# Tuning an antibody Fv against an Abi-like protein

The target was an Abi-like protein from Helcococcus kunzii, possibly a single domain of it.

Target sequence: MELKEPLNFDKQINRLKEHKLRIDDPDYAKSILKEINYYRFTGYALEFRKNKCDSNFIDNTNFNMIYDIYRFDEDLRLLLLEYLLKIEIYYRTQIS

Starting heavy and light chains: VH: QVQLLQSGAELVRPGSSVKISCKASGYIFAFYEMHWVKQRPGQGLEWIGQIYPSTDYIHYNGNFRDKATLTADKSSSTAYMHLSSLTSEDSAVYFCARFDYFTNAFDYWGQGTLVTVSA VL: DIQMTQSPASLSVSVGETVTITCRASENIYDWLIWYQQKQGKSPQLLVYAANKLADGVPSRFSGSGSGTQYSLKINSLQSEDFGSYYCQHVWILPFTFGAGTKLEIK

Here is the predicted structure of the unmutated complex.
Amino acid sequence: MELKEPLNFDKQINRLKEHKLRIDDPDYAKSILKEINYYRFTGYALEFRKNKCDSNFIDNTNFNMIYDIYRFDEDLRLLLLEYLLKIEIYYRTQIS
Amino acid sequence: QVQLLQSGAELVRPGSSVKISCKASGYIFAFYEMHWVKQRPGQGLEWIGQIYPSTDYIHYNGNFRDKATLTADKSSSTAYMHLSSLTSEDSAVYFCARFDYFTNAFDYWGQGTLVTVSA
Amino acid sequence: DIQMTQSPASLSVSVGETVTITCRASENIYDWLIWYQQKQGKSPQLLVYAANKLADGVPSRFSGSGSGTQYSLKINSLQSEDFGSYYCQHVWILPFTFGAGTKLEIK
């Protein structure tokens, strides 16, 4: 396996394009991939593949759609974390 | 049902500025890119730039980087374009247009705003 | 930037004729080619996206074709409401650019 050196960002962008992902702003896409690594991004991209055995994306799939899914998931996780922290604080107050 | 309603025509002097509004209705404003397009009379179309309200991402055509400033107000579902240091070359009709990720095209356009720059 | 070369610049034709408008990109745009119709005094309206897919409500007499750098819009059996200007646009990579347009006039 398993730990691989990250591709340089130009190669990451080219790999996504080779799999038919539309990227209209490569510089913006690279800025996003610097914040979230390629493997996390491709994890969110799995639902946009034609099937699990096909590395190509569904027609008209755009980098921004996948990034929107990432942001939605992150926002949801932060919201849930907020509630879990409130529950944990309450529980600790009850037992102290 | 989707509608893009732009602010009215502007007659302005050289060196001044103008702010054009584009109020969106009939869809969730935050999740569609808003683009701006210039058309001088009897001439073709020129892409100015885009704003994506969801992420506040903005990209300008290099020809307009020092001319146009794009903003969006999600609470009023309104996109704005500010044009500065106006010259006669800026006299044109300006359109806002929604970019739809399903078609990857401008599927709805505003009615256009005529800007006339005259001494 | 990708340049879009559109031809012809204008056409004078009669109702019932068949018209072909072409659009050439300076580099491969991978079928990310759009066609718009603009009637005088109006905003552009989407006709064709992804090179060959008709937008909703567009009559079947319109068709788009092409790939790579060469694309065409065909209007079969021209109707009186089809006169106006036509523009191609690529949406492959920013900045998006348009062809110079084709003005379709009544002979």

The site combined two polar stretches of the target, K17 to Y28 and D59 to R71, each part loop and part helix. Numbering is sequential along each chain, and antibody residues are marked heavy-chain or light-chain. All structures and outcomes here were computed, with no affinity measured. Each candidate was compared with the working design, the best one up to that point.

## Heavy-chain H59R

Heavy-chain H59R reduced predicted binding. The CDR-H2 histidine had hydrogen-bonded to target D25. Arginine might seem a natural partner for aspartate, but the candidate could not be placed reliably on the target, perhaps because the longer side chain did not fit.

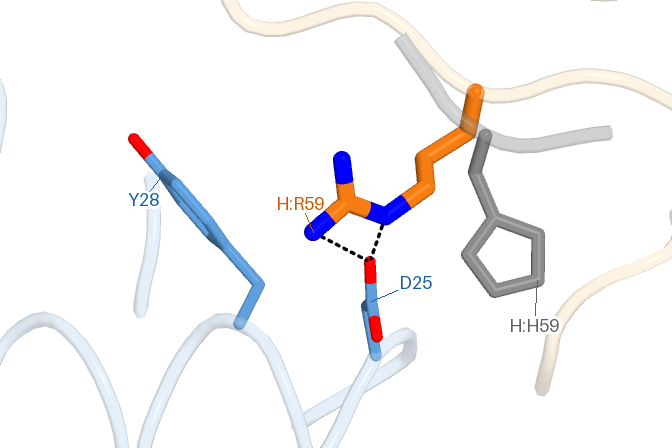
Heavy-chain H59R near target D25 and Y28, with the old side chain gray, the new one orange and target residues blue. Here and below, any dashes link polar atoms that lie close in one sampled model; the text goes by what most predictions agree on, which may be fewer bonds.

## Light-chain I93D and F96L

Together, light-chain I93D and F96L scored below the working design. In CDR-L3, the isoleucine had rested against target P26 and the phenylalanine against D24. The new binding pose was uncertain, so its contacts could not assign blame.

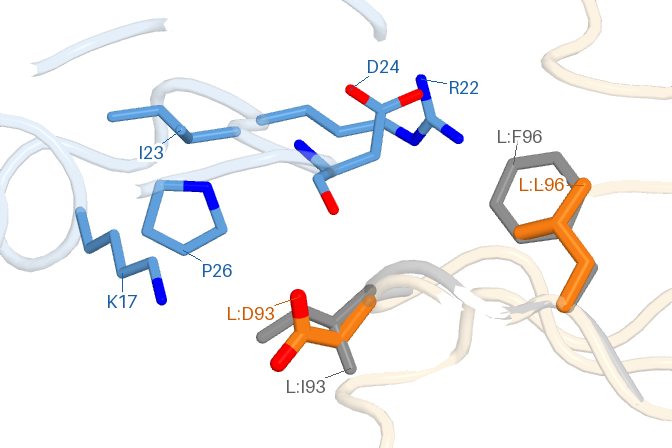
Light-chain I93D and F96L, laid onto the earlier pose, near target K17, R22, D24 and P26.

## Heavy-chain Y52H and S54E

Predicted binding was unchanged by heavy-chain Y52H and S54E in CDR-H2. Histidine preserved the tyrosine's hydrogen bond and packing with target D68. Glutamate replaced the serine's hydrogen bonds to target R71 with a salt bridge, but also approached the negative D75, which may have cancelled any benefit.

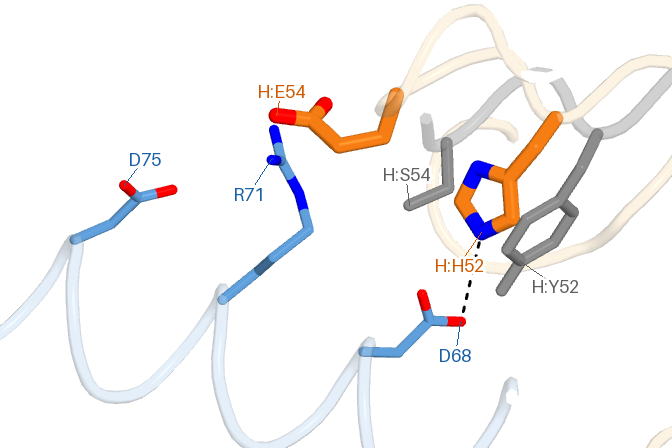
Heavy-chain Y52H and S54E beside target D68, R71 and D75.

## Light-chain F96L

On its own, light-chain F96L improved predicted binding and entered the working design. The phenylalanine had pressed against target D24, whereas leucine only grazed R22. Some hydrogen bonds disappeared elsewhere, so the contacts offered no clear explanation, though relief of crowding near D24 was possible. The result pointed to I93D as the likely liability in the earlier pair.

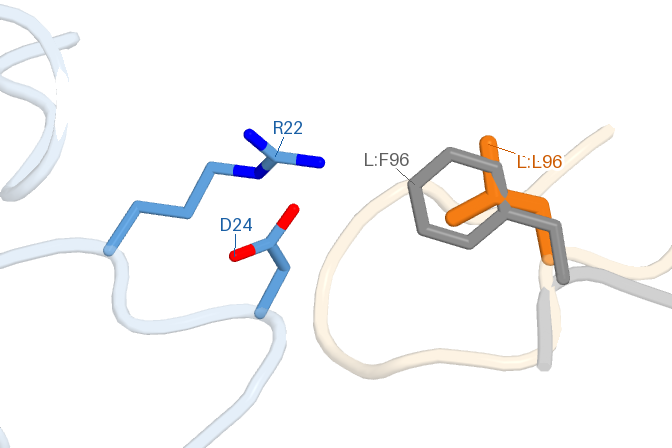
Light-chain F96L near target R22 and D24.

## Heavy-chain Y52W and light-chain Y49T

Heavy-chain Y52W with light-chain Y49T scored level with the working design. Tryptophan spread across target Y28, N64, Y67 and D68 but gave up the hydrogen bond to D68, possibly an even trade. The light-chain framework mutation removed only a faint contact with target N60.

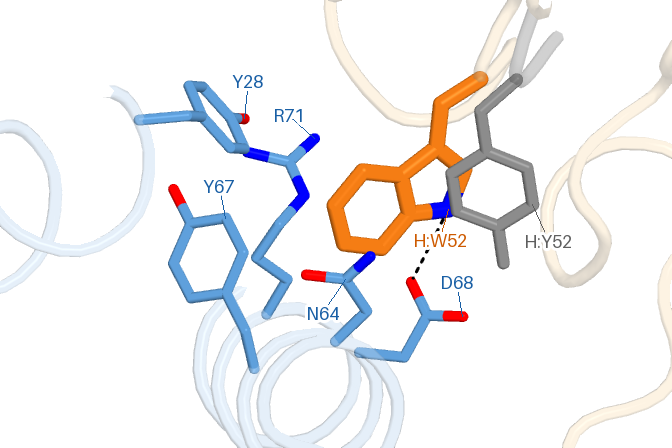
Heavy-chain Y52W among target Y28, N64, Y67, D68 and R71.

## Light-chain A50Y

Computed binding went up with light-chain A50Y, which was carried forward. The CDR-L2 alanine had scarcely reached target N60, while tyrosine lay against both D59 and N60. Heavy-chain N104 also gained packing on target N62, and heavy-chain S54 recovered a backbone hydrogen bond to R71. Fuller coverage of the target loop plausibly helped.

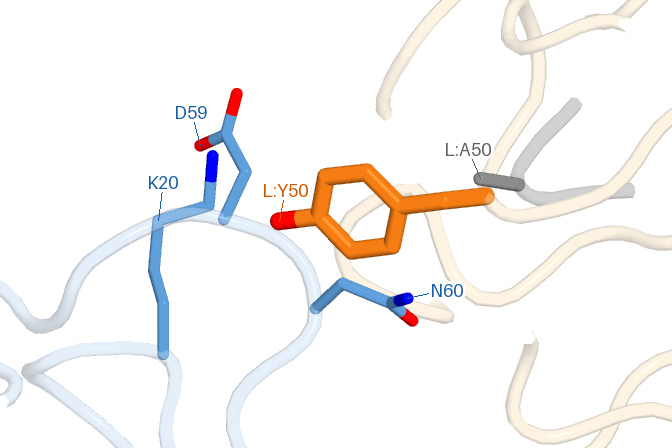
Light-chain A50Y near target K20, D59 and N60.

## Heavy-chain Y57L and light-chain Y50L

Combining heavy-chain Y57L with light-chain Y50L sharply reduced predicted binding. The light-chain leucine still covered target D59 and N60. The CDR-H2 leucine kept contact with target Y28 but lost the tyrosine's hydrogen bond and packing with D25. A new salt bridge from light-chain K53 to target D59 did not rescue the candidate. Losing the D25 contacts was the likelier cause, although neither mutation was tested alone.

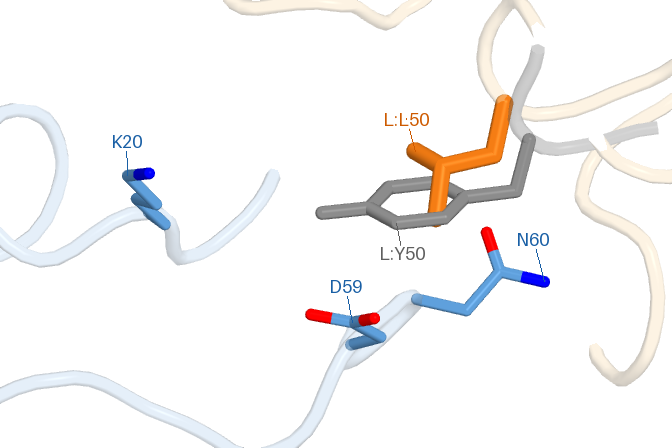
Light-chain Y50L near target K20, D59 and N60.

## Heavy-chain N104Q

Heavy-chain N104Q was far inferior by the score. The CDR-H3 asparagine had hydrogen-bonded to target N60, including its backbone, and to N62. Glutamine offers the same amide one carbon farther out, yet no dependable pose emerged. This suggested that the network needed a precise side-chain length.

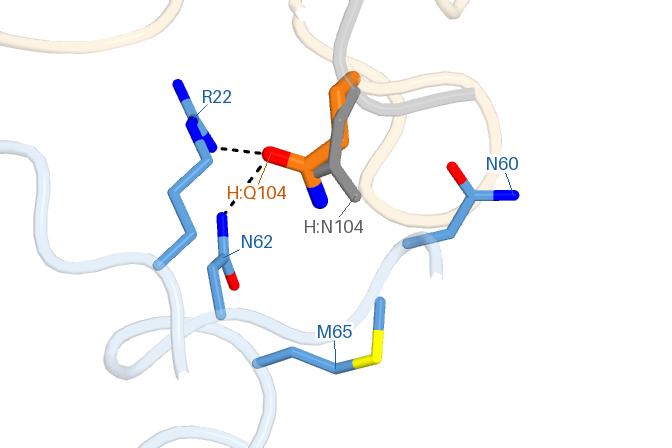
Heavy-chain N104Q near target R22, N60, N62 and M65.

## Light-chain W32F and L94N

The candidate with light-chain W32F and L94N scored above the working design and replaced it. In CDR-L1, phenylalanine kept the tryptophan's packing on target R22 and N60 but no longer reached T61. In CDR-L3, asparagine contacted target D24 just as leucine had.

Across the interface, heavy-chain E33 gained a hydrogen bond to target N64, heavy-chain Y101 packed against N62, and heavy-chain T103 formed a backbone hydrogen bond to N60. The smaller ring may have let the heavy chain settle more snugly.

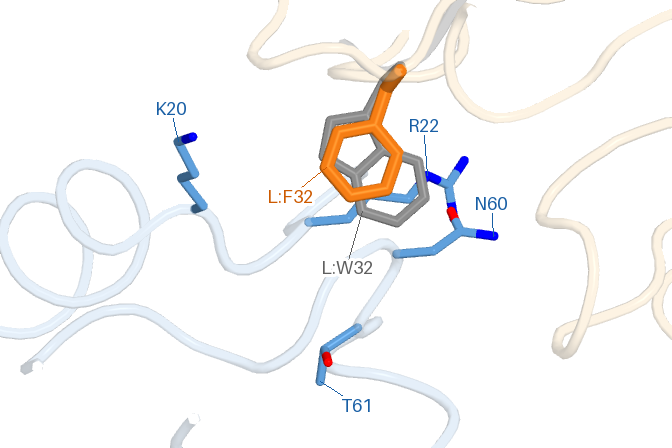
Light-chain W32F near target K20, R22, N60 and T61.

## Light-chain N94L

Reverting with light-chain N94L left predicted binding unchanged, and asparagine stayed. Both residues packed against target D24 and shared a backbone-to-backbone hydrogen bond with it, which needs no particular side chain. By inference, W32F had supplied most of the preceding gain.

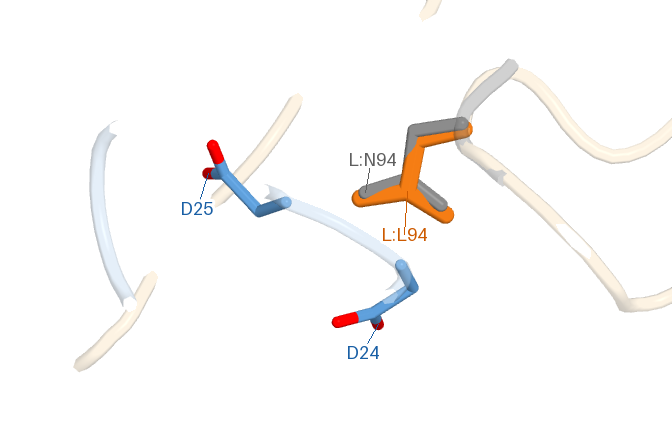
Light-chain N94L beside target D24 and D25.

## Heavy-chain T103P and light-chain L96R

Computed binding went down steeply with heavy-chain T103P and light-chain L96R. Proline, which has no backbone NH and restricts loop shape, lost the CDR-H3 threonine's hydrogen bond to target N60. Arginine formed a salt bridge with target D24 but put its positive charge close to R22. Either mutation could have been responsible.

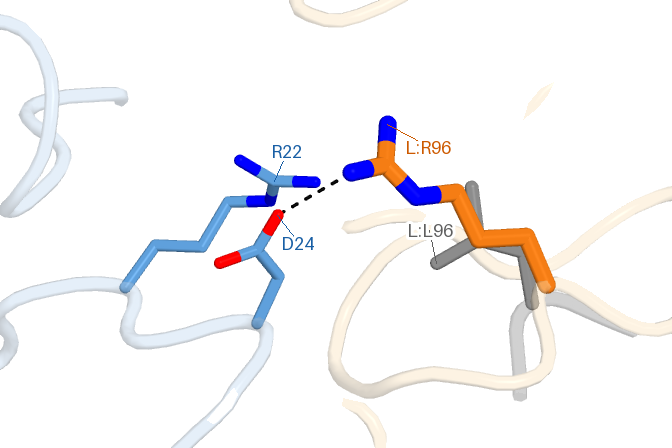
Light-chain L96R near target R22 and D24.

## Heavy-chain Q50L

Heavy-chain Q50L made no real difference to the score. Glutamine and leucine at this CDR-H2 position both merely brushed target D24. Elsewhere, heavy-chain E33 lost its hydrogen bond to target N64 and heavy-chain Y101 its packing on N62, suggesting that neither contact was essential.

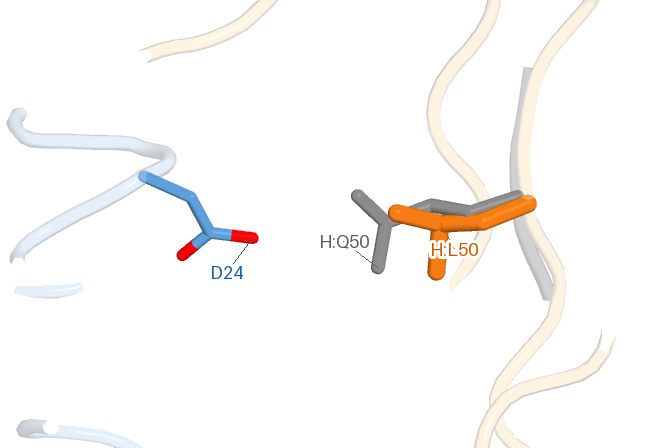
Heavy-chain Q50L near target D24.

## Light-chain I93E

With light-chain I93E, predicted binding held steady. Glutamate kept the packing on target P26 and added a salt bridge to K17, an attraction that competition from water may have offset. Negative charge alone therefore seemed a poor explanation for the I93D result; aspartate may have been too short to make these contacts.

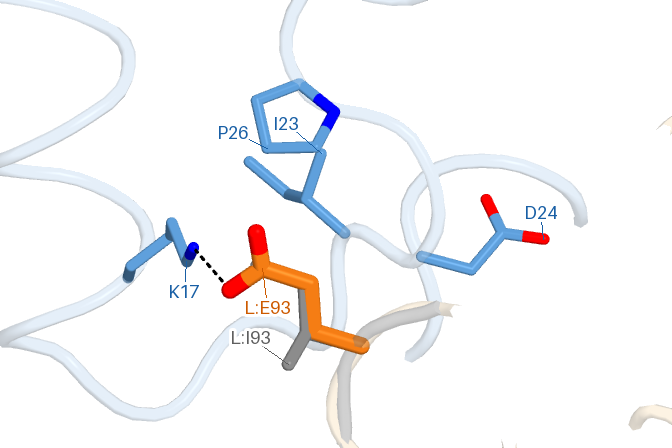
Light-chain I93E near target K17, I23, D24 and P26.

## Light-chain Y50A

The light-chain Y50A reversion scored about the same as the working design, which kept its tyrosine. Alanine lost target D59 but now packed against N60. The ring's earlier advantage apparently depended on its surroundings, perhaps fading after neighboring light-chain W32F. This tolerance also strengthened the suspicion that heavy-chain Y57L had caused the drop seen alongside light-chain Y50L.

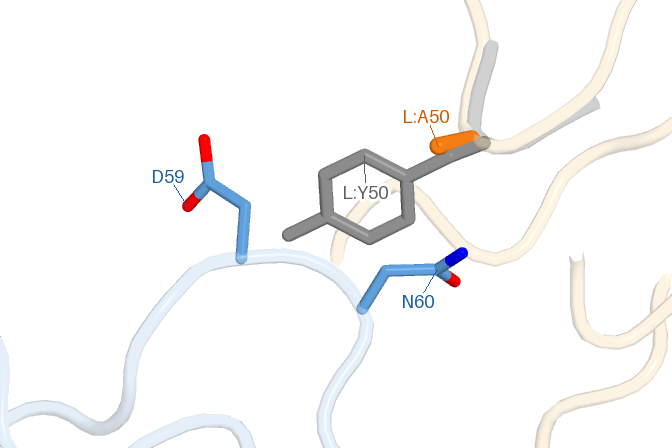
Light-chain Y50A beside target D59 and N60.

## Light-chain Y30F

Light-chain Y30F neither raised nor lowered computed binding appreciably. The CDR-L1 tyrosine had leaned on target K20, while phenylalanine only skimmed K17, E18 and K20. The hydroxyl evidently contributed little here.

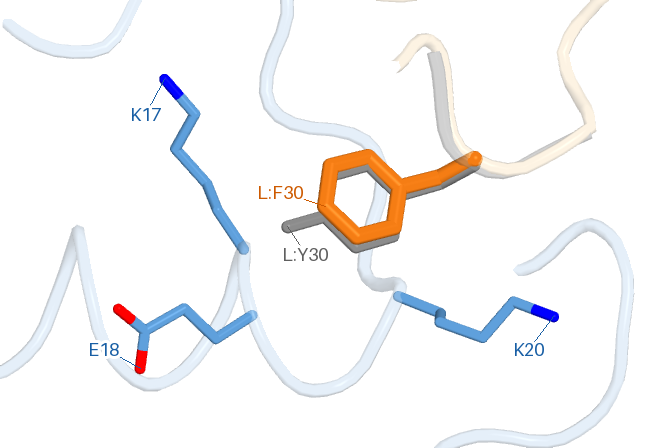
Light-chain Y30F near target K17, E18 and K20.

## Heavy-chain N104L

Heavy-chain N104L was predicted to impair binding severely. Leucine, similar in size to asparagine, still packed against target N60 and N62 but lost the hydrogen bonds to both. Together with N104Q, this implied that the position needed both a polar amide and the right reach.

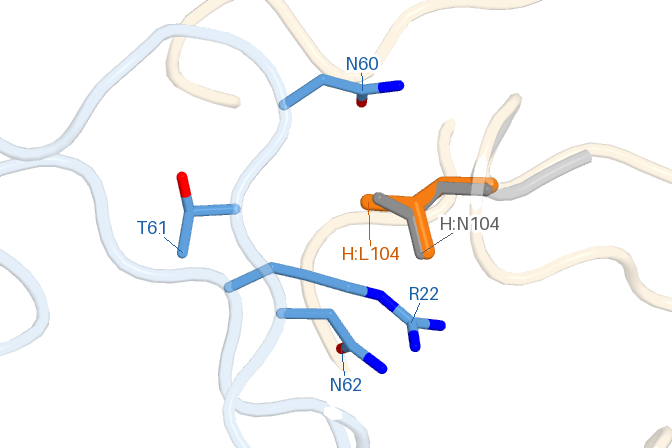
Heavy-chain N104L near target R22, N60, T61 and N62.

## The resulting design

The best design carried light-chain W32F, A50Y, L94N and F96L, with the heavy chain unaltered. It scored far above the starting design, and its interface was predicted with confidence.

Final sequences: VH: QVQLLQSGAELVRPGSSVKISCKASGYIFAFYEMHWVKQRPGQGLEWIGQIYPSTDYIHYNGNFRDKATLTADKSSSTAYMHLSSLTSEDSAVYFCARFDYFTNAFDYWGQGTLVTVSA VL: DIQMTQSPASLSVSVGETVTITCRASENIYDFLIWYQQKQGKSPQLLVYYANKLADGVPSRFSGSGSGTQYSLKINSLQSEDFGSYYCQHVWINPLTFGAGTKLEIK

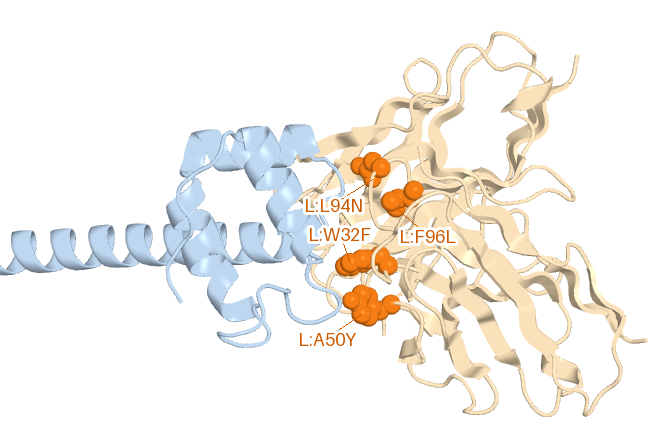
The whole final complex, with the target pale blue, the antibody pale orange and side chains that differ from the start as orange spheres.

## What this target wants from a binder

Above all, the predictions favored precise polar contacts: asparagine at heavy-chain 104 for target N60 and N62, and histidine at heavy-chain 59 for D25. Heavy-chain Y57 on target D25 and T103 on N60 also looked worth preserving, though each was changed only in a pair.

Around target R22 and D24, the predictions preferred moderately sized hydrophobic side chains, with phenylalanine at light-chain 32 and leucine at 96. Backbone hydrogen bonds from light-chain 91 and 94 helped hold that loop in the model. Heavy-chain 52 accepted several aromatic rings against target D68, and light-chain 30, 50 and 94 also allowed some latitude.

The predictions argued against lengthening heavy-chain N104 or making it nonpolar, against arginine at heavy-chain 59 and probably against aspartate at light-chain 93. No candidate that added a salt bridge improved predicted binding, so extra charge deserved particular caution where the target set opposite charges close together, as at R22 and D24 or R71 and D75.